# Minibinder mutations against a Nitrosomonas sulfurtransferase

The target was a rhodanese-related sulfurtransferase from Nitrosomonas.

Target sequence: MKKYLYALLCLFLPAVSAIATENTAPAEVMGAVTVDTAVAKRLYDQGNIFIDVRNLEYFNYEHIRGAKHLDVNSELFTAGDLNILAEKDQGVVFYCNGIHCLGSSKASKKAAEWGWFKIYYYREGFPKWKEAGYPTASFEYPESVAH

Starting minibinder sequence: MKIDLFQVRNLGEMIEALDEMIEEVEEIIEELGLEEAKELLKELKELREEAEKAKKEGASPKEKYKIRAKFRKLAFKFKRLERKAKKIAAQ

Here is the predicted structure of the unmutated complex.
């Protein structure tokens, strides 16, 4: 008489595992389009503006080639300074260190609130870009540490 | 500006960007008399000297990153000044 109770618990465990990733970045952000690595690469080839919202040390070490830097947690992350990097009608791609980094969703939400309307939320971020072998750059990084 | 201030890749490009910003700030001071631009000019010249020394003598990655952080802040200050100067000139 309790097999449906056990079945409910088993079905619930997979759902709880998905929910238990609460430290993962949101799947979606209001006012932005969530993009995966393949779509991000097409946006890149189309000349959309990539903004790295990580700490500057991550950017200096290695970033998406041609990306601009604006740390979402810095005092520089304002509507005015974002507008220096990208006009509100330009396509902007926000990224950070992948699905455990909340910075790109935070940046996407703020940009939407400030009036950007072509916002792409690159949730998979830099780790997947590098894994795919897509173009990267670094600031004065020695070749002996390049991977 | 010929150099993208937000995509500078090394100390050499940074020094070139600093030289271009210095020249433009000097023109803003001469043409518009904006006193706030004089502080930025001093900061740009000081960082230019710091970056030149780091390039010539060598610097650790941490030292280069500190210089890069200073450069980033001054690049935004410069762009804010440039916007203000353009707005004044359009009046």
């Amino acid at each position: 008489m309790k097999k449906y109770l056990y079945a409910l618990l088993c079905l619930f465990l997979p759902a709880v595992s998905a929910i238990a990733t609460e430290n993962t970045a949101p799947a979606e952000v209001m006012g932005a389009v969530t993009v995966d690595t393949a779509v991000a690469k097409r946006l890149y080839d189309q000349g959309n503006i990539f903004i790295d919202v990580r700490n500057l040390e991550y950017f200096n070490y290695e970033h998406i080639r041609g990306a601009k830097h604006l740390d979402v947690n810095s005092e520089l992350f304002t509507a005015g300074d974002l507008n220096i990097l990208a006009e509100k009608d330009q396509g902007v791609v926000f990224y950070c260190n992948g699905i455990h980094c909340l910075g790109s969703s935070k940046a996407s939400k703020k940009a939407a609130e400030w009036g950007w309307f072509k916002i792409y939320y690159y949730r998979e971020g830099f780790p997947k870009w590098k894994e795919a072998g897509y173009p990267t750059a670094s600031f004065e990084y020695p070749e002996s540490v390049a991977h | 500006m010929k150099i993208d201030l937000f995509q500078v890749r090394n100390l050499g490009e940074m020094i070139e960007a600093l030289d271009e910003m210095i020249e433009e700030v000097e023109e803003i001071i001469e043409e518009l008399g904006l006193e706030e631009a004089k502080e930025l000019l001093k900061e740009l010249k000081e960082l230019r000297e710091e970056a030149e020394k780091a390039k010539k003598e060598g610097a650790s990655p941490k030292e280069k990153y500190k210089i890069r952080a200073k450069f980033r802040k001054l690049a935004f200050k410069f762009k804010r000044l440039e916007r203000k100067a353009k707005k004044i000139a359009a009046q």

All structures and binding effects described here came from computation, and none was measured.

## Helix 3 and the loop before it

The first candidate carried S60P, at a binder loop serine that made no steady contact with the target. Of the starting design and this variant, the variant was predicted to be the better binder, and it became the working design. Pro60 made no steady contact either, and binder Arg83 lost a hydrogen bond to target Asn83, so the contacts did not explain the gain. Proline may have stiffened the turn into helix 3.

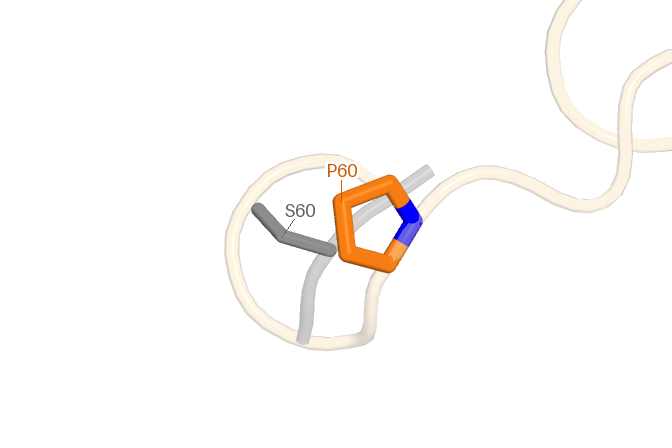
S60P, with the old side chain gray and the new one orange; target residues, blue in close-ups, are too distant to appear. Here and below, any dashes link polar atoms that lie close in one sampled model; some don't hold up in repeat predictions, and the text doesn't count them.

F76L changed a helix 3 phenylalanine that lay against target Leu70, Leu76, Asp81, Ile84 and Leu85. Predicted affinity decreased sharply, and Phe76 stayed. The binder's new leucine did not reach target Leu70 or Leu85. Elsewhere, binder Arg68 left target Phe59, and binder Arg83 gained a salt bridge to target Glu87. The smaller side chain probably underfilled this mostly hydrophobic patch.

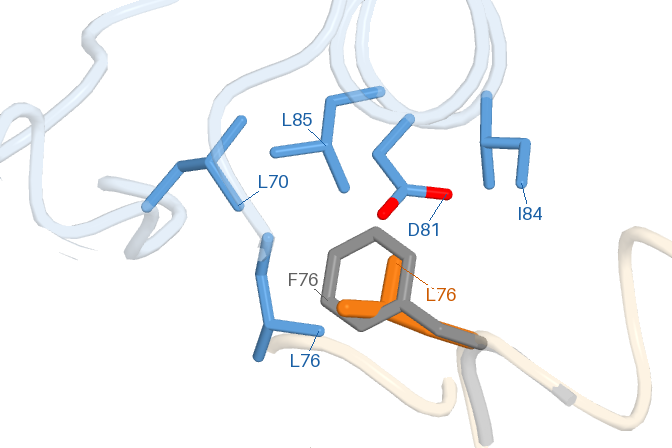
F76L with target Leu70, Leu76, Asp81, Ile84 and Leu85.

Y65L replaced the helix 3 tyrosine that rested on target Asn60 and Phe139. Introduced into the working design, it impaired modelled binding and was dropped. Leu65 touched target Leu56 and Glu57 instead, and binder Arg68 again left target Phe59. Leucine apparently could not span the surface covered by the ring.

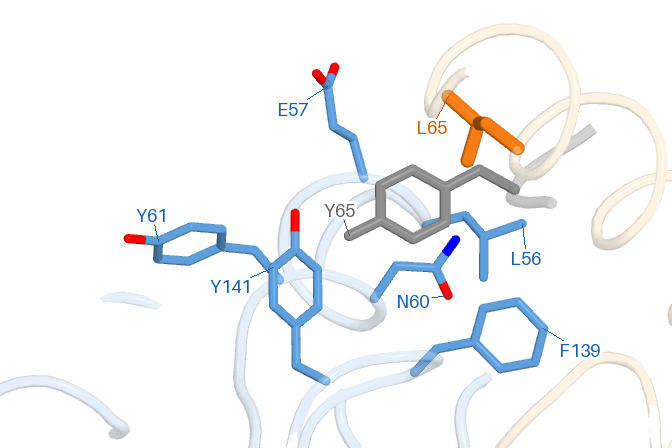
Y65L with target Leu56, Glu57, Asn60 and Phe139.

## The N-terminal loop and helix 1

F6Y added a hydroxyl to the binder loop phenylalanine that contacted target Lys68, Ile84 and Leu85. Against the working design, it was predicted to lose heavily and was discarded. The candidate could not be placed reliably on the target, leaving no contacts to interpret. One possibility was that the site had no room for a longer, polar-tipped ring.

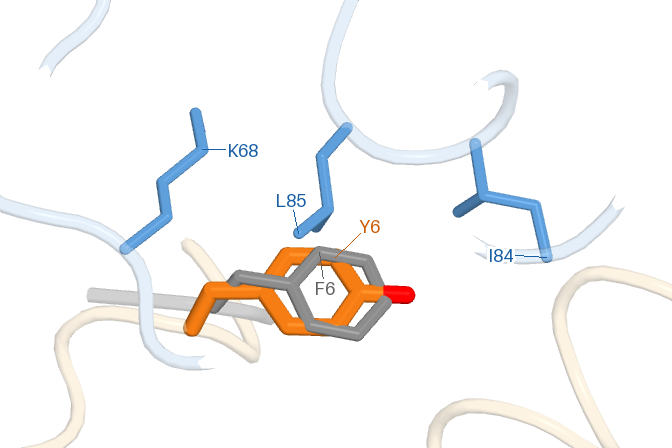
F6Y with target Lys68, Ile84 and Leu85.

L11V shortened a helix 1 leucine that touched target Glu140 and hydrogen-bonded to it through the backbone. Neither the variant nor the working design was the better predicted binder, so Leu11 stayed. Valine kept both interactions, suggesting that a smaller aliphatic side chain sufficed.

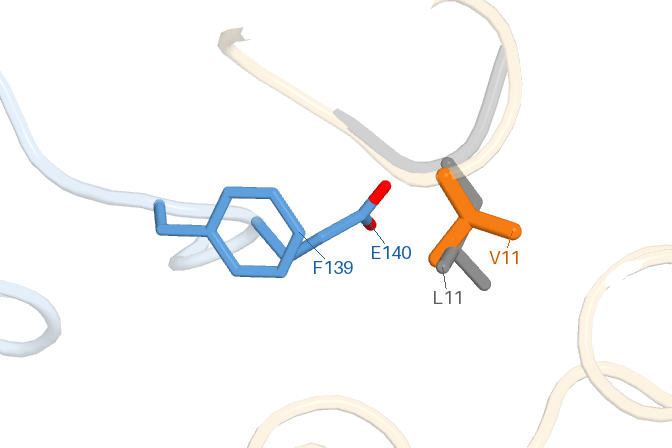
L11V with target Phe139 and Glu140.

F6M put a flexible chain in place of the binder ring that met target Lys68, Ile84 and Leu85. Computed affinity fell steeply, and the mutation was dropped. Met6 retained target Lys68 and Leu85 but lost Ile84. The likely cost was lost packing with no new interaction to offset it.

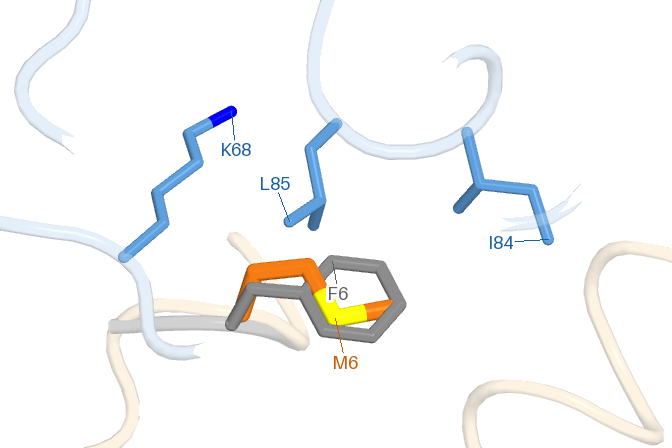
F6M with target Lys68, Ile84 and Leu85.

## Around target Asn60, Asp81 and Glu140

Y65S exchanged the binder tyrosine on target Asn60 and Phe139 for a small polar residue. It was predicted to impair binding and was not kept. Ser65 hydrogen-bonded to target Asn60 but missed Phe139, and binder Arg68 lost target Phe59. Together with Y65L, this suggested that the ring's broad packing was hard to replace.

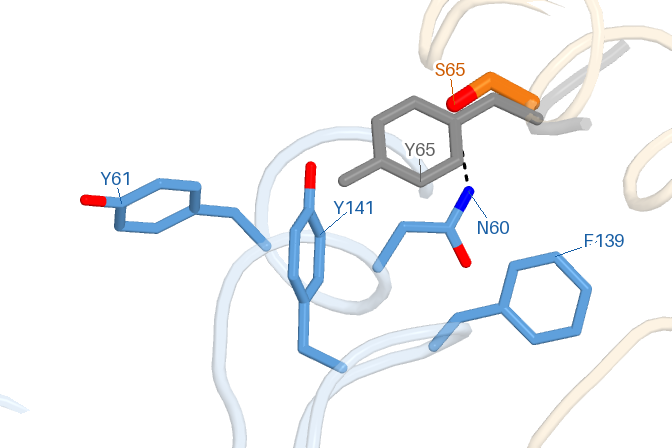
Y65S with target Asn60, Tyr61, Phe139 and Tyr141.

R80M removed the charge of a helix 3 arginine that formed a salt bridge with target Asp81. In the prediction it lost by a wide margin to the working design, which stood. Met80 leaned on target Ile84, but this hydrophobic contact seemed a poor substitute for the charge pair.

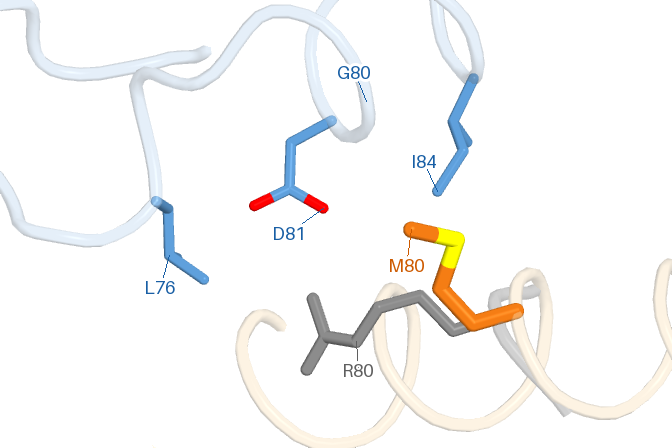
R80M with target Leu76, Gly80, Asp81 and Ile84.

L11F enlarged the binder leucine that touched target Glu140 and held it by a backbone hydrogen bond. Of the two, the working design was the better predicted binder and was retained. Phe11 contacted target Phe139 and gave up Glu140, while binder Tyr65 shifted from target Asn60 and Phe139 to Leu56 and Glu57. The added bulk probably crowded this corner of the interface.

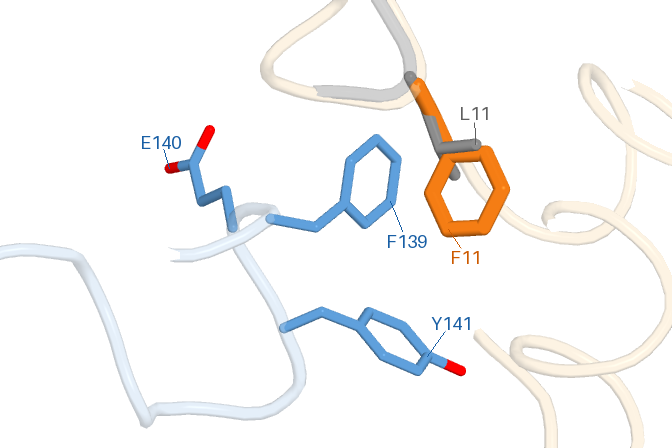
L11F with target Phe139, Glu140 and Tyr141.

K64Y replaced a helix 3 lysine that lay along target Glu140 and formed a salt bridge with it. Expected affinity decreased, so Lys64 stayed. Tyr64 reached target Tyr141 and Pro142 instead. Binder Leu11 lost its hydrogen bond to target Glu140, and binder Phe6 and Tyr65 lost target Lys68 and Phe139, respectively. The salt bridge may have helped position the neighbouring contacts.

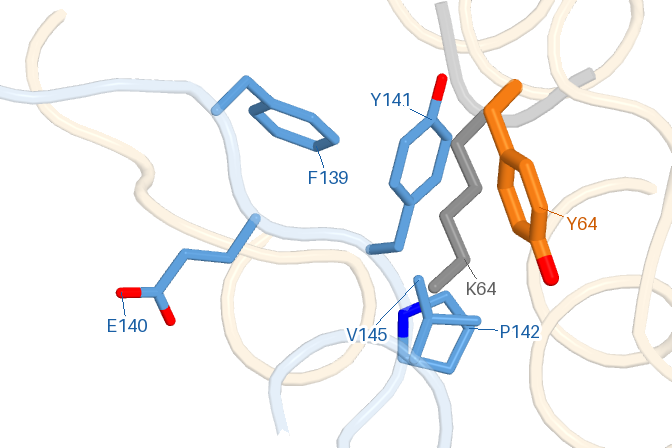
K64Y with target Phe139, Glu140, Tyr141 and Pro142.

R9K changed a binder loop arginine whose backbone hydrogen-bonded to that of target Glu140. It had no appreciable effect on modelled binding and was not adopted. Lys9 kept that bond and added a salt bridge to target Glu143, which was perhaps too exposed to water to contribute much.

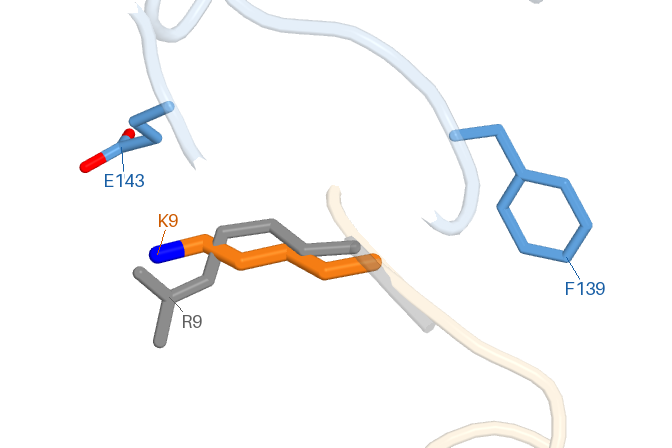
R9K with target Phe139 and Glu143.

V8L lengthened a binder loop valine that only grazed target Phe139. It was predicted to tie with the working design, and Val8 stayed. Leucine made the same marginal contact, so the extra carbon apparently found little to pack against.

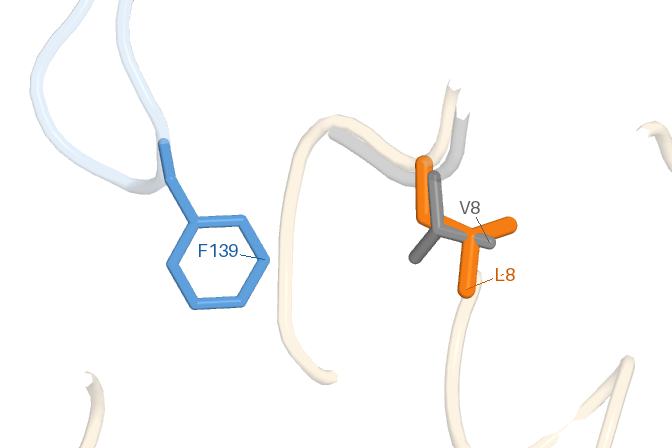
V8L with target Phe139.

R80L put a branched hydrophobic residue where the binder arginine paired with target Asp81. The working design was by far the better binder in the computation and remained in place. Like methionine, Leu80 touched target Ile84 and offered Asp81 no partner, which strengthened the inference that the salt bridge mattered.

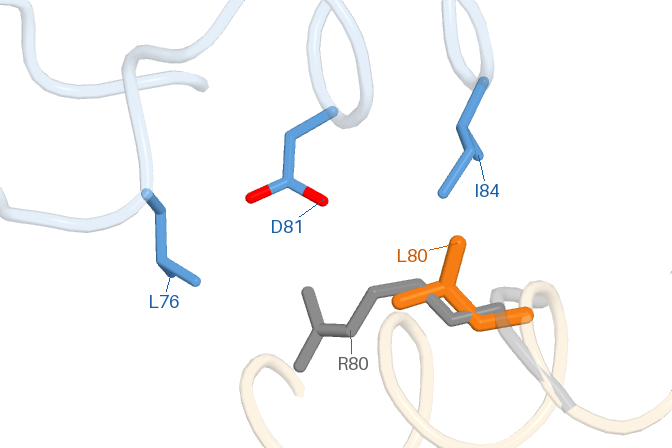
R80L with target Leu76, Asp81 and Ile84.

## Helices 2 and 3

E35P altered a helix 2 glutamate that had no lasting contact with the target. Predicted affinity was maintained, and the mutation was not carried forward. Pro35 also stayed clear of the target, and any local backbone change seemed not to reach the interface.

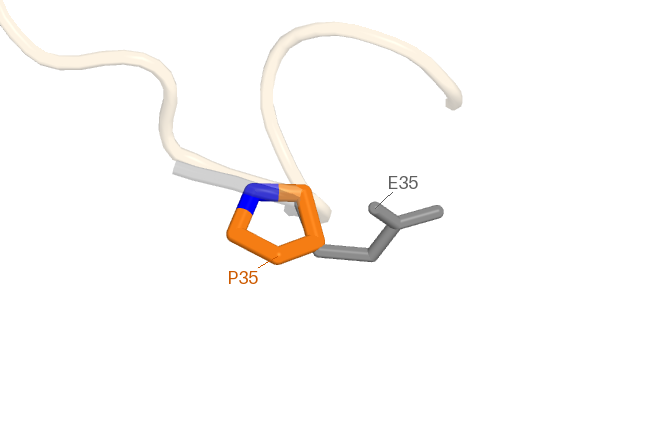
E35P, with no target residue near enough to show.

R68H replaced the helix 3 arginine that lay against target Phe59 and Phe139. It greatly improved predicted binding and joined S60P in the working design. His68 kept target Phe139, lost Phe59 and gained a hydrogen bond to Asn60. A compact ring able to both pack and hydrogen-bond probably suited this aromatic and polar patch better than a long, charged chain.

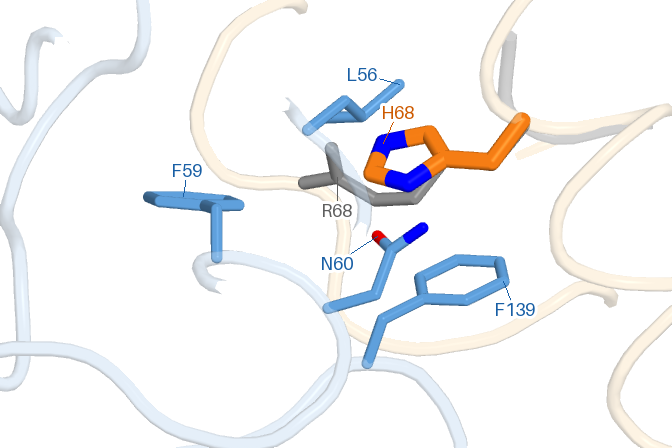
R68H with target Leu56, Phe59, Asn60 and Phe139.

R72E reversed the charge of a helix 3 arginine that touched target Leu56 and His69, hydrogen-bonding to the latter's backbone and side chain. It was predicted to win against the working design and was carried forward with S60P and R68H. Glu72 hydrogen-bonded to the side chain of target His69 and contacted target Leu76, while binder His68 now reached target Phe59. The shorter acid may have made a better partner for the target histidine and let binder His68 settle.

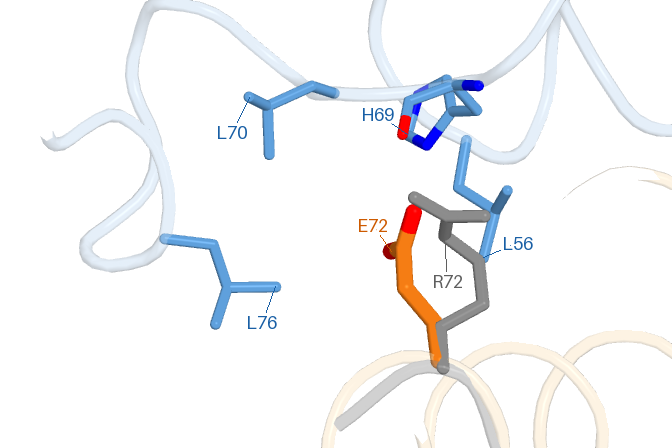
R72E with target Leu56, His69, Leu70 and Leu76.

## The binder's loops

F6Q placed an amide where the binder's loop phenylalanine touched target Lys68, Ile84 and Leu85. Neither design was clearly the better predicted binder, so Phe6 stayed. Gln6 lost target Ile84, kept Lys68 and Leu85, and hydrogen-bonded to the His69 backbone. Binder Gln7 gained a bond to the backbone of target Ala67, while binder Pro61 and His68 lost target Tyr141 and Phe59, respectively. The new hydrogen bonds may have supplied compensation that methionine lacked, although the working design had also changed since that candidate.

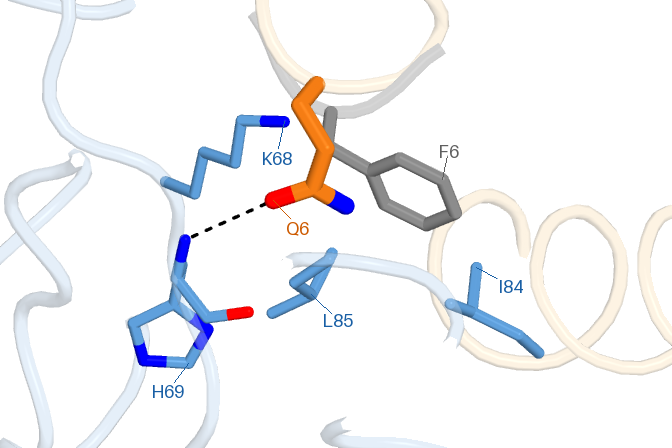
F6Q with target Lys68, His69, Ile84 and Leu85.

A59G removed the methyl group of a binder loop alanine with no persistent target contact. Computed affinity was essentially unchanged, and Ala59 stayed. Glycine did not engage the target either, and its extra flexibility appeared to be tolerated.

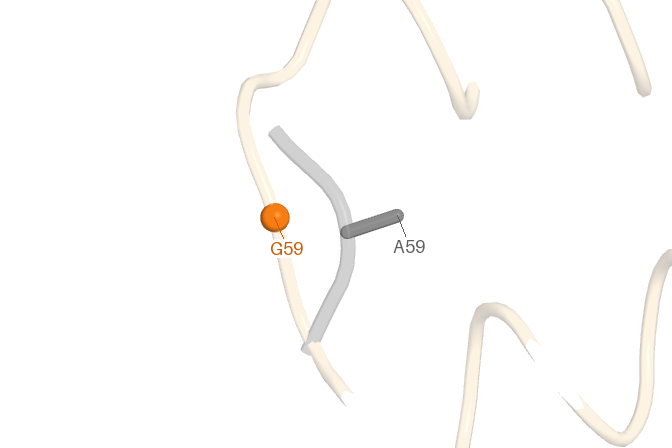
A59G, with no target residue near enough to show.

## The whole interface

The best design overall combined S60P, R68H and R72E. It was predicted to bind far better than the starting design, and its interface was modelled with confidence.

Final sequence: MKIDLFQVRNLGEMIEALDEMIEEVEEIIEELGLEEAKELLKELKELREEAEKAKKEGAPPKEKYKIHAKFEKLAFKFKRLERKAKKIAAQ

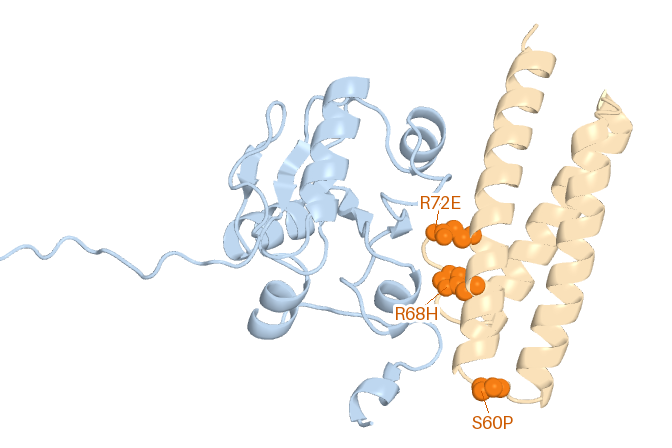
The final complex, with the target pale blue, the binder pale orange and the side chains changed by S60P, R68H and R72E as orange spheres.

The predictions favored a binder whose helix 3 carried aromatic residues at two sites: Phe76 on the target's patch of Leu70, Leu76, Ile84 and Leu85, and Tyr65 against target Asn60 and Phe139. They also favored positive residues opposite two target acids, Arg80 for Asp81 and Lys64 for Glu140. Between these sites, shorter hydrogen-bonding residues were preferred to arginine, with His68 facing target Asn60 and Glu72 facing target His69. Proline was favored at binder position 60, despite making no steady contact.

Near the binder's N terminus, the predictions favored leucine or valine at position 11, preserving the backbone bond to target Glu140, and either phenylalanine or a hydrogen-bonding glutamine at position 6. The mutations tried at binder positions 8, 9, 35 and 59 made little difference. The predictions argued against shrinking the binder's aromatic side chains at 65 and 76, removing the charges at 64 and 80, placing a bulky ring at 11, or using tyrosine or methionine at 6.